The target was a calcineurin-like phosphoesterase domain-containing protein from Lactobacillaceae.

Target sequence: MEFFTADMHFFHAELLKSEHFSPRPFQDLASEHAALIERWNNRVKPSDTVYHLGDFAMLNGIKPPKHAFELVFQVLMQLNGHIVLVKGNHDSRDLFKFLMQHNPDLADGRSKFTFSDVGLIVKAHHHQFFLTHYPLILGPSKSSINLHGHIHHDQVPLASNLNVGIDSADFEYLPESQRPVWGTPLNLDEIDTLIQSKQAVLTKV

Starting minibinder: RRVILRERDGYRQLVAIEADGSDDDPGQKLFTAPAPLTDTTIENMFLMLDYLASEGYDTDEARRALRELQQ

Folding the sequences together gives this model.
Amino acid sequence: MEFFTADMHFFHAELLKSEHFSPRPFQDLASEHAALIERWNNRVKPSDTVYHLGDFAMLNGIKPPKHAFELVFQVLMQLNGHIVLVKGNHDSRDLFKFLMQHNPDLADGRSKFTFSDVGLIVKAHHHQFFLTHYPLILGPSKSSINLHGHIHHDQVPLASNLNVGIDSADFEYLPESQRPVWGTPLNLDEIDTLIQSKQAVLTKV
Amino acid sequence: RRVILRERDGYRQLVAIEADGSDDDPGQKLFTAPAPLTDTTIENMFLMLDYLASEGYDTDEARRALRELQQ
């Protein structure tokens, strides 16, 4: 099964104090990280694939760089499934190089990590999904959707864009009872439902 | 630098401690999961131990503990 998420921002203590942009209502980083890992693993099985669309961690001030990269590796190894990492603006090239050098094989023969500096295309459910960290404005197309992160508790007000970041404002297009649990990666059926709900609301205006 | 499998407060943890340290030393917590460990979590712990061994850690103690849990 395929899942989509972005902007997990592991180790980003400043977000614990964020009011609106990226609110993380946890006592400390340890409790936030435990919740994120648990919620990912409640949904994602070992055979599944997760597309993480950038800004997995914030490592500013953590030294030396190898220690910071090891902290990220420790978190990634606690997460189930094959993880496709799209590079965000906080994901350094050296972090991705470190993970490439320490990329274990899973029991099913796939490598734990796959990397993309700019993004990729996934065709599913009659859509062509453009997976990027930054939002893209797509040209005219019947079936093209941009899945992205970066903007946290904000949105692109177009049905062809979906912010899949864990703090996304796009979840507000769903009734509160249907919104995902915070931090949860979304499957393709949930992506389709959210696109349809967003389209319905935007056409009413 | 040696790695142990510790149980604390309903969790299992991989912890790095100094080679001459006590098993009760706080150490560096490298992996934490609820007890009892699932087969998937045990597999992920072995992958973590493979990395740590490549970095010069003594992982034999933690590997023996994990194998006992698989039996």

Every structure and binding outcome described here came from computation, not from experiment.

## Round 1: L52F

The first swap, L52F, replaced a leucine on the binder's first helix that had no lasting contact with the target. Predicted affinity rose sharply, and the variant became the parent, the design on which further swaps were made. Phe52 only grazed target Glu70 and Gln74, while binder Asn44 settled against target Met77 and binder Leu30 left Gln74. The larger ring may have improved how the helix sat, though such light contacts hardly explained so large a gain.

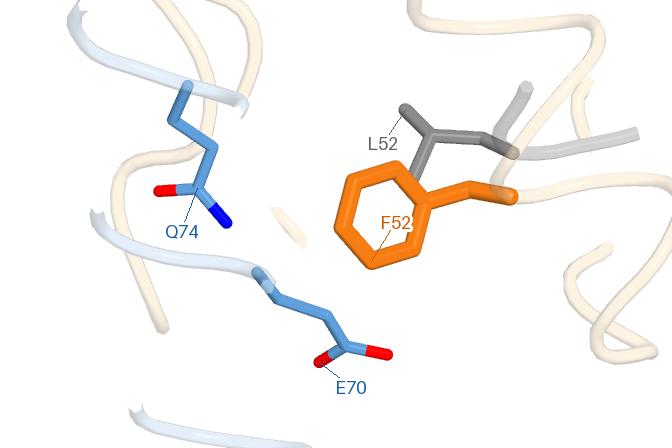
L52F beside target Glu70 and Gln74, with the old side chain gray, the new one orange and target residues blue. Here and below, any dashes link polar atoms that lie close in one sampled model; the text goes by what most predictions agree on, which may be fewer bonds.

## Round 2: M48F

Binder Met48, one helical turn away, lay against target Phe73, Gln74 and Met77. With M48F, the design scored far below the parent and was dropped. The ring kept Phe73 and Gln74 but lost Met77, and binder Phe52 pressed closer to target Glu70. Flexible methionine probably followed this surface better than a rigid ring could.

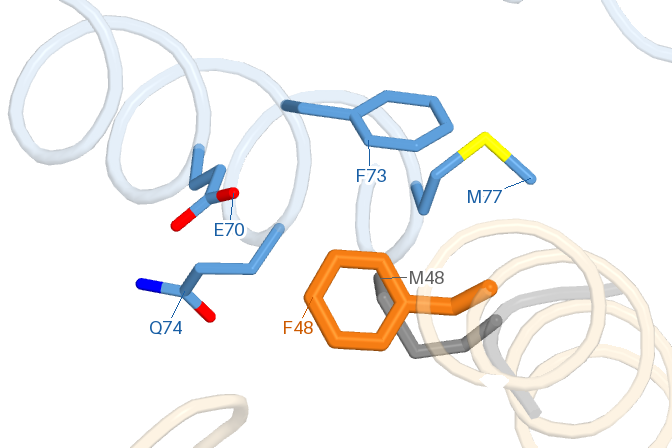
M48F with target Glu70, Phe73, Gln74 and Met77.

## Round 3: F52L + A53E

F52L + A53E removed the ring that brushed target Glu70 and Gln74 and put a charge on its helix neighbour, which had no stable contact. The pair ranked far worse, so Phe52 and Ala53 stayed. Neither new residue engaged the target, and binder Asn44 lost target Met77. This mirror of round 1 pointed to the missing ring, although Glu53 may have contributed.

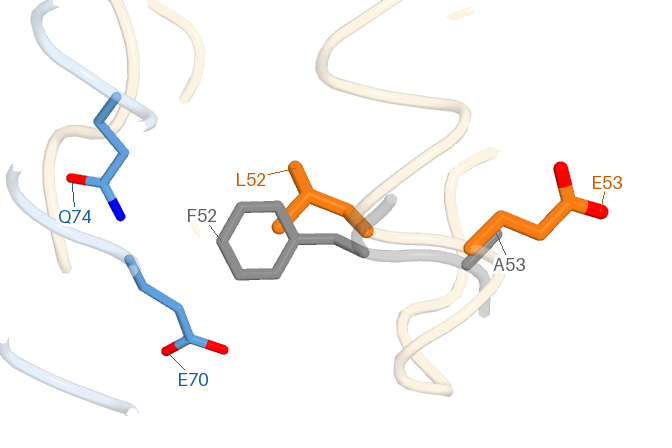
F52L + A53E with target Glu70 and Gln74.

## Round 4: Y51F + E55D

Y51F + E55D altered two helix residues. Tyr51 had hydrogen-bonded to target Glu70 and nestled among that residue, Phe73, Phe98 and His102. Glu55 had formed a salt bridge with target Lys66, close to the like charge of Glu70. Predicted affinity fell steeply, and the parent was kept. The variant could not be placed reliably on the target. Removing the hydroxyl or shortening the acid could each have broken a polar link, but their effects were not separated.

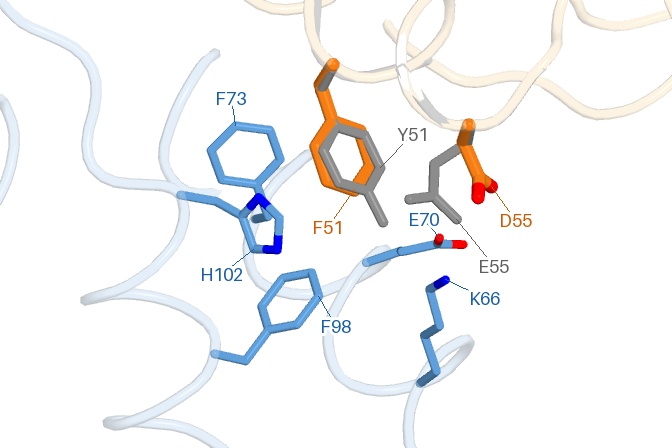
Y51F + E55D overlaid on the parent's pose, with target Lys66, Glu70, Phe73, Phe98 and His102.

## Round 5: F31H

On the binder's third strand, F31H changed a ring that rested on target Met77 and Gln78. The swap was expected to hurt badly and was not kept. No dependable binding arrangement emerged. Histidine, smaller and more polar than phenylalanine, was probably a poor partner for the greasy methionine side chain.

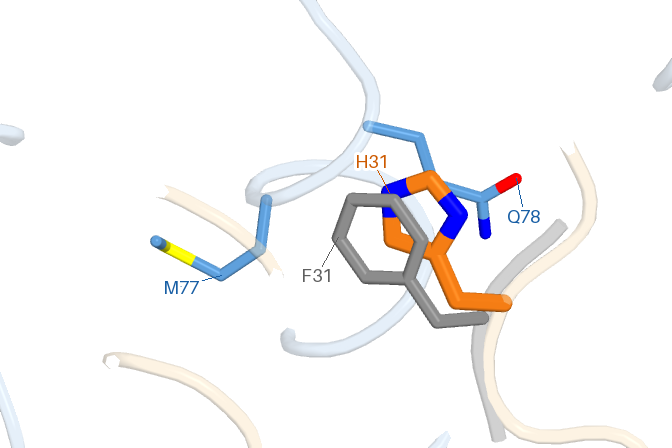
F31H with target Met77 and Gln78.

## Round 6: K29V

K29V replaced a lysine on the same strand that only skimmed target Gln74. The variant scored above the parent and took its place. Val29 touched Gln74 just as lightly, but binder Phe52 now leaned on that residue, and binder Met48 lost target Phe73. Valine's branched side chain suits strands, so the benefit may have come from steadying the binder itself.

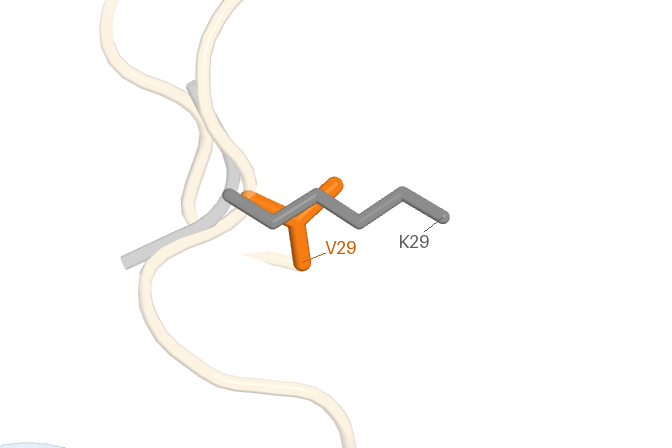
K29V on the binder's third strand.

## Round 7: V29W

V29W exchanged the new valine, still at the fringe of target Gln74, for tryptophan. This ranked far worse, and valine stayed. Trp29 gained no firmer contact, although binder Met48 regained target Phe73. The contacts did not explain the loss; a compact, branched residue may simply have suited this strand better than lysine or tryptophan.

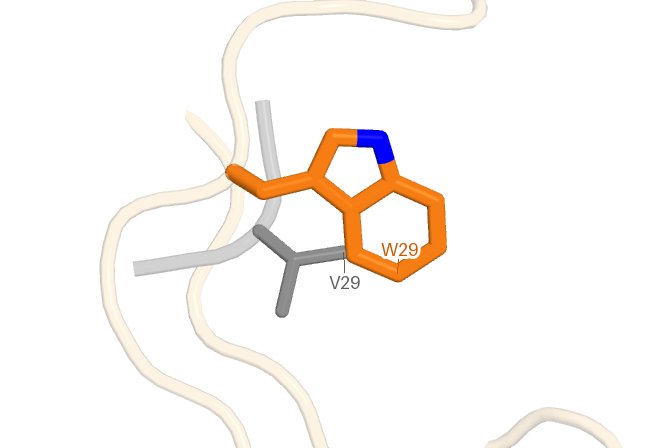
V29W on the binder's third strand.

## Round 8: L30N + T40Y

In the current parent, strand residue Leu30 lay against target Gln74, and helix residue Thr40 against target Pro46. L30N + T40Y brought a large fall in predicted affinity and was discarded. Yet Asn30 added a hydrogen bond to Gln74, while Tyr40 touched target Pro46 and Asn80 and hydrogen-bonded to target Lys112 and the Gly81 backbone. Binder Met48 regained target Phe73, but binder Phe52 lost its packing with Gln74. The new bonds perhaps failed to repay the cost of stripping water from polar groups, though neither swap could be blamed alone.

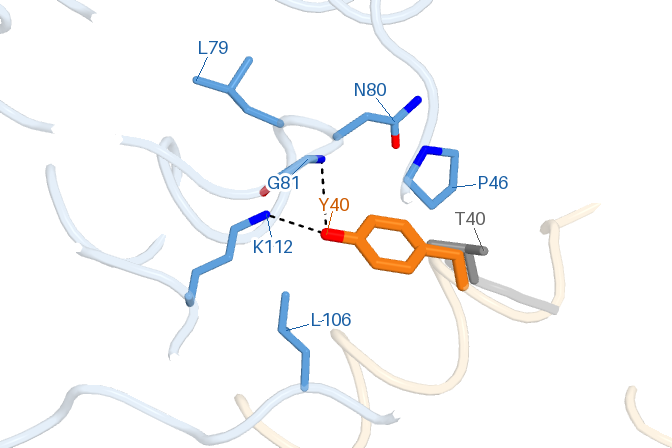
T40Y with target Pro46, Leu79, Asn80, Gly81, Leu106 and Lys112.

## Round 9: F31I + Y51V

F31I + Y51V put branched side chains in place of two rings. Phe31 had covered target Met77 and Gln78, and Tyr51 had met target Glu70, Phe73, Phe98 and His102. The result scored far below the parent, which was retained. Its position on the target was uncertain. As in rounds 4 and 5, disturbing these rings probably removed important anchoring, but each swap's share was unknown.

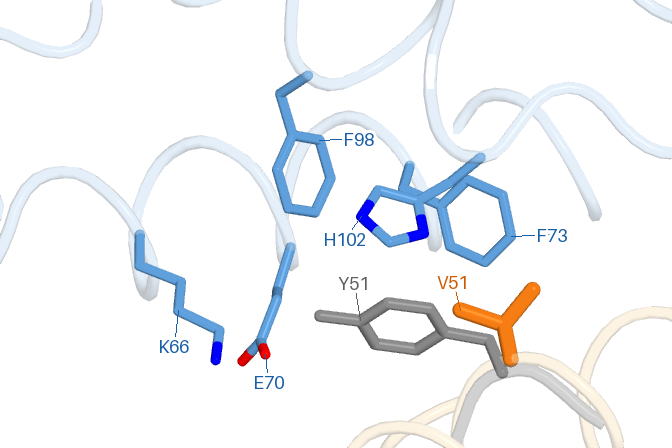
Y51V overlaid on the parent's pose, with target Lys66, Glu70, Phe73, Phe98 and His102.

## Round 10: E43D + F52Y

On the helix, E43D + F52Y shortened an acid that just reached target Ala107 and added a hydroxyl to the ring resting on target Gln74. Together they were expected to help, and both were carried forward. Asp43 made no lasting contact, whereas Tyr52 hydrogen-bonded to Gln74. Binder Leu30 gained a backbone hydrogen bond to target Gln78, binder Met48 regained target Phe73, and binder Phe31 and Met48 both left target Met77. Tyrosine plausibly offered the glutamine amide a partner while preserving the ring, but Asp43 could also have mattered.

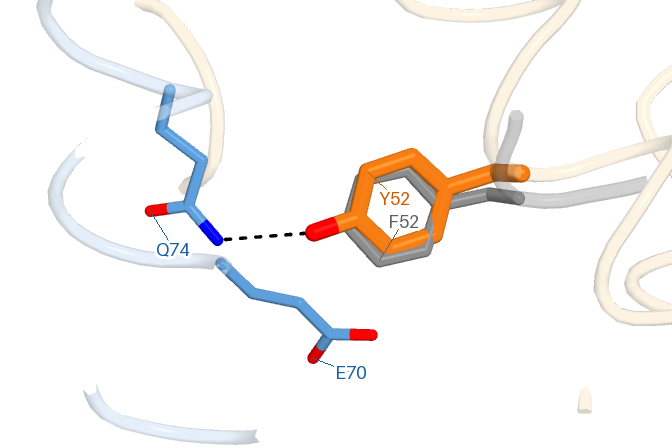
F52Y with target Glu70 and Gln74.

## Round 11: L30S

L30S placed serine at the strand position that now made a backbone hydrogen bond to target Gln78. Predicted affinity fell a long way, so leucine remained. Ser30 lay against target Gln74, and the bond to Gln78 was gone. Leucine may have helped hold the strand in place, a job for which small polar residues, including the asparagine of round 8, seemed less suited.

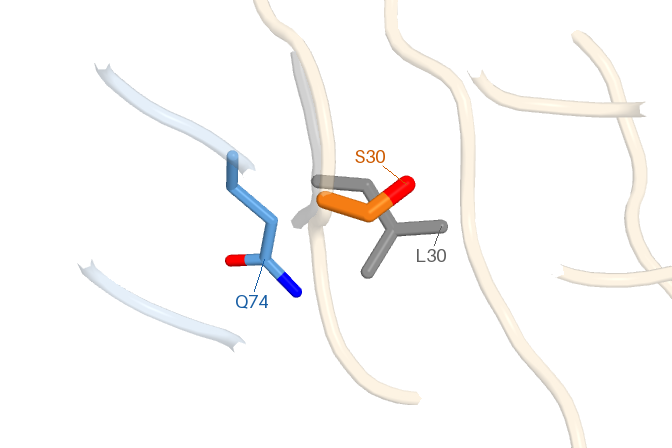
L30S with target Gln74.

## Round 12: N44F

Asn44 on the binder's helix hydrogen-bonded to Asn80 in a target loop. Its swap to phenylalanine, N44F, ranked far worse and was set aside. The complex could not be modelled with confidence. Phenylalanine's side chain cannot supply that bond, and its bulk probably crowded the site.

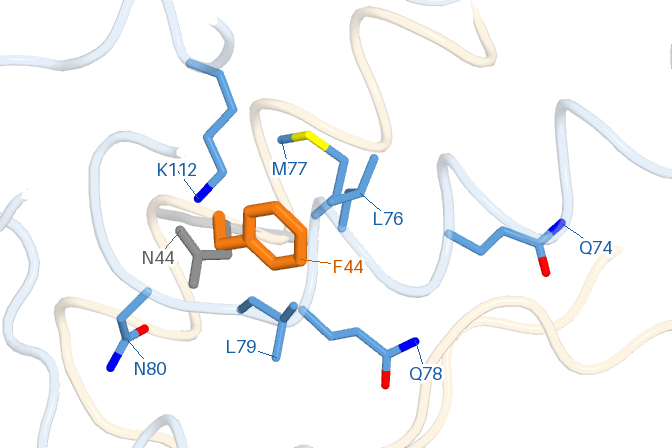
N44F overlaid on the parent's pose, with target Gln74, Leu76, Met77, Gln78, Leu79, Asn80 and Lys112.

## Round 13: M48S + Y52T

M48S + Y52T made two helix residues small and polar. Met48 had touched target Phe73 and Gln74, and Tyr52 had bonded to Gln74. The combination was expected to hurt greatly, leaving the parent unchanged. No trustworthy placement was found. Both replacements were probably too short to reach the target helix, though neither was tested alone.

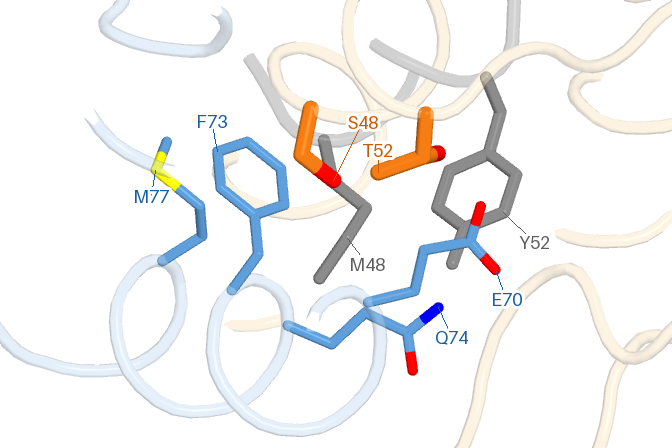
M48S + Y52T with target Glu70, Phe73, Gln74 and Met77.

## Round 14: Q28I + Y52L

Q28I + Y52L changed a third-strand glutamine that brushed target His67, Leu71 and Gln74, along with the tyrosine bonded to Gln74. Scoring far below the parent, the variant was dropped. How it would sit on the target was unresolved. Leucine's poor showing at position 52 in rounds 1 and 3 made it the likelier cause, without clearing Ile28.

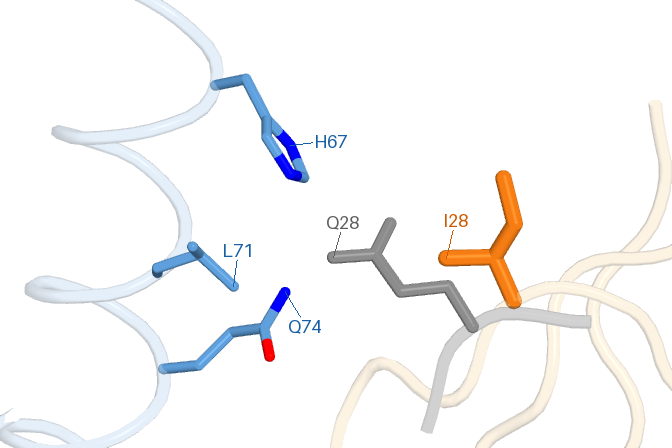
Q28I with target His67, Leu71 and Gln74.

## Round 15: T32L

T32L replaced a third-strand threonine that made a backbone hydrogen bond to target Gln78. Predicted affinity fell sharply, and threonine was kept. Leu32 only grazed Gln78, and the backbone bonds at binder positions 30 and 32 both disappeared, although binder Phe31 and Met48 returned to target Met77. Strand-favoring threonine had probably kept the backbone aligned for those bonds.

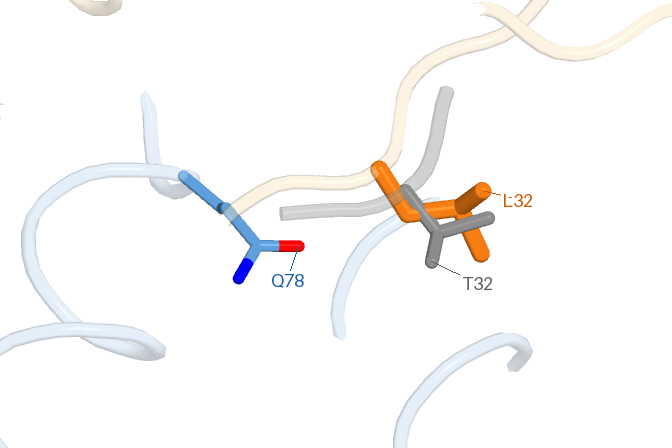
T32L with target Gln78.

## Round 16: R12Y

Arg12, on the binder's second strand, had no persistent contact with the target. R12Y ranked far worse and was not adopted. The variant had no reliable bound position, and the contacts offered no explanation. Arginine may have supported the binder's own fold.

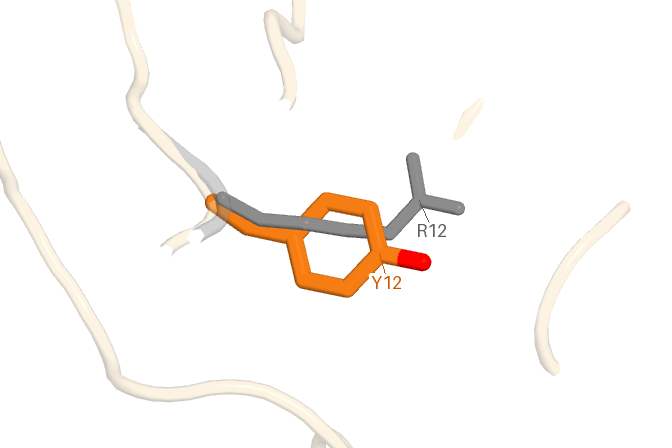
R12Y overlaid on the parent's pose.

## Round 17: L47R

L47R introduced a positive charge where a helix leucine rested on target Met77. The variant scored about level with the parent, which stayed. Arg47 lay against target Pro104 instead, while binder Phe31 and Asn44 took up Met77, with Asn44 also hydrogen-bonding to its backbone. Binder Leu30 lost its bond to target Gln78. These gains and losses apparently cancelled.

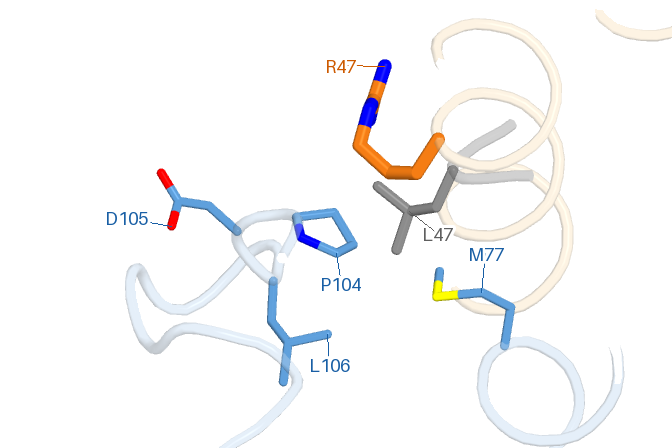
L47R with target Met77, Pro104, Asp105 and Leu106.

## The resulting design

The best design was the parent from round 10. It carried K29V + E43D + L52Y relative to the start, ranked far better than it, and had a confidently predicted interface.

Final sequence: RRVILRERDGYRQLVAIEADGSDDDPGQVLFTAPAPLTDTTIDNMFLMLDYYASEGYDTDEARRALRELQQ

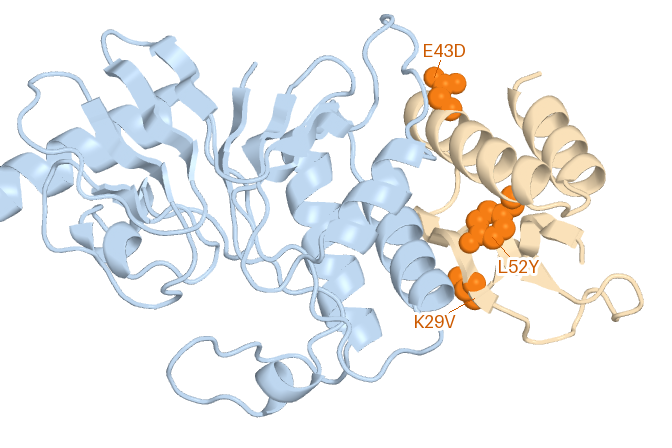
The final complex, with the target pale blue, the binder pale orange and side chains that differ from the start as orange spheres.

The predictions favored a binder that held the target's helical stretch from Lys66 to Gln78 with one helix and one strand. On the binder's helix, they favored flexible, nonpolar Met48 against target Phe73 and Gln74, and Tyr51 joining aromatic packing to a hydrogen bond with target Glu70. Position 52 did best with a ring, in the end a tyrosine bonded to target Gln74. Around these, binder Thr40 met target Pro46, the small amide of Asn44 bonded to target Asn80, and the acid of Glu55 paired with target Lys66. Position 47 accepted leucine or arginine.

On the binder's strand, the predictions favored compact Val29, hydrophobic Phe31, and Leu30 and Thr32 making backbone hydrogen bonds to target Gln78. They argued against rings at binder positions 12, 29, 44 and 48, smaller polar residues at 30 and 31, and leucine at 32 or 52. Extra contacts alone did not raise predicted affinity, and residues with little or no target contact could still matter greatly.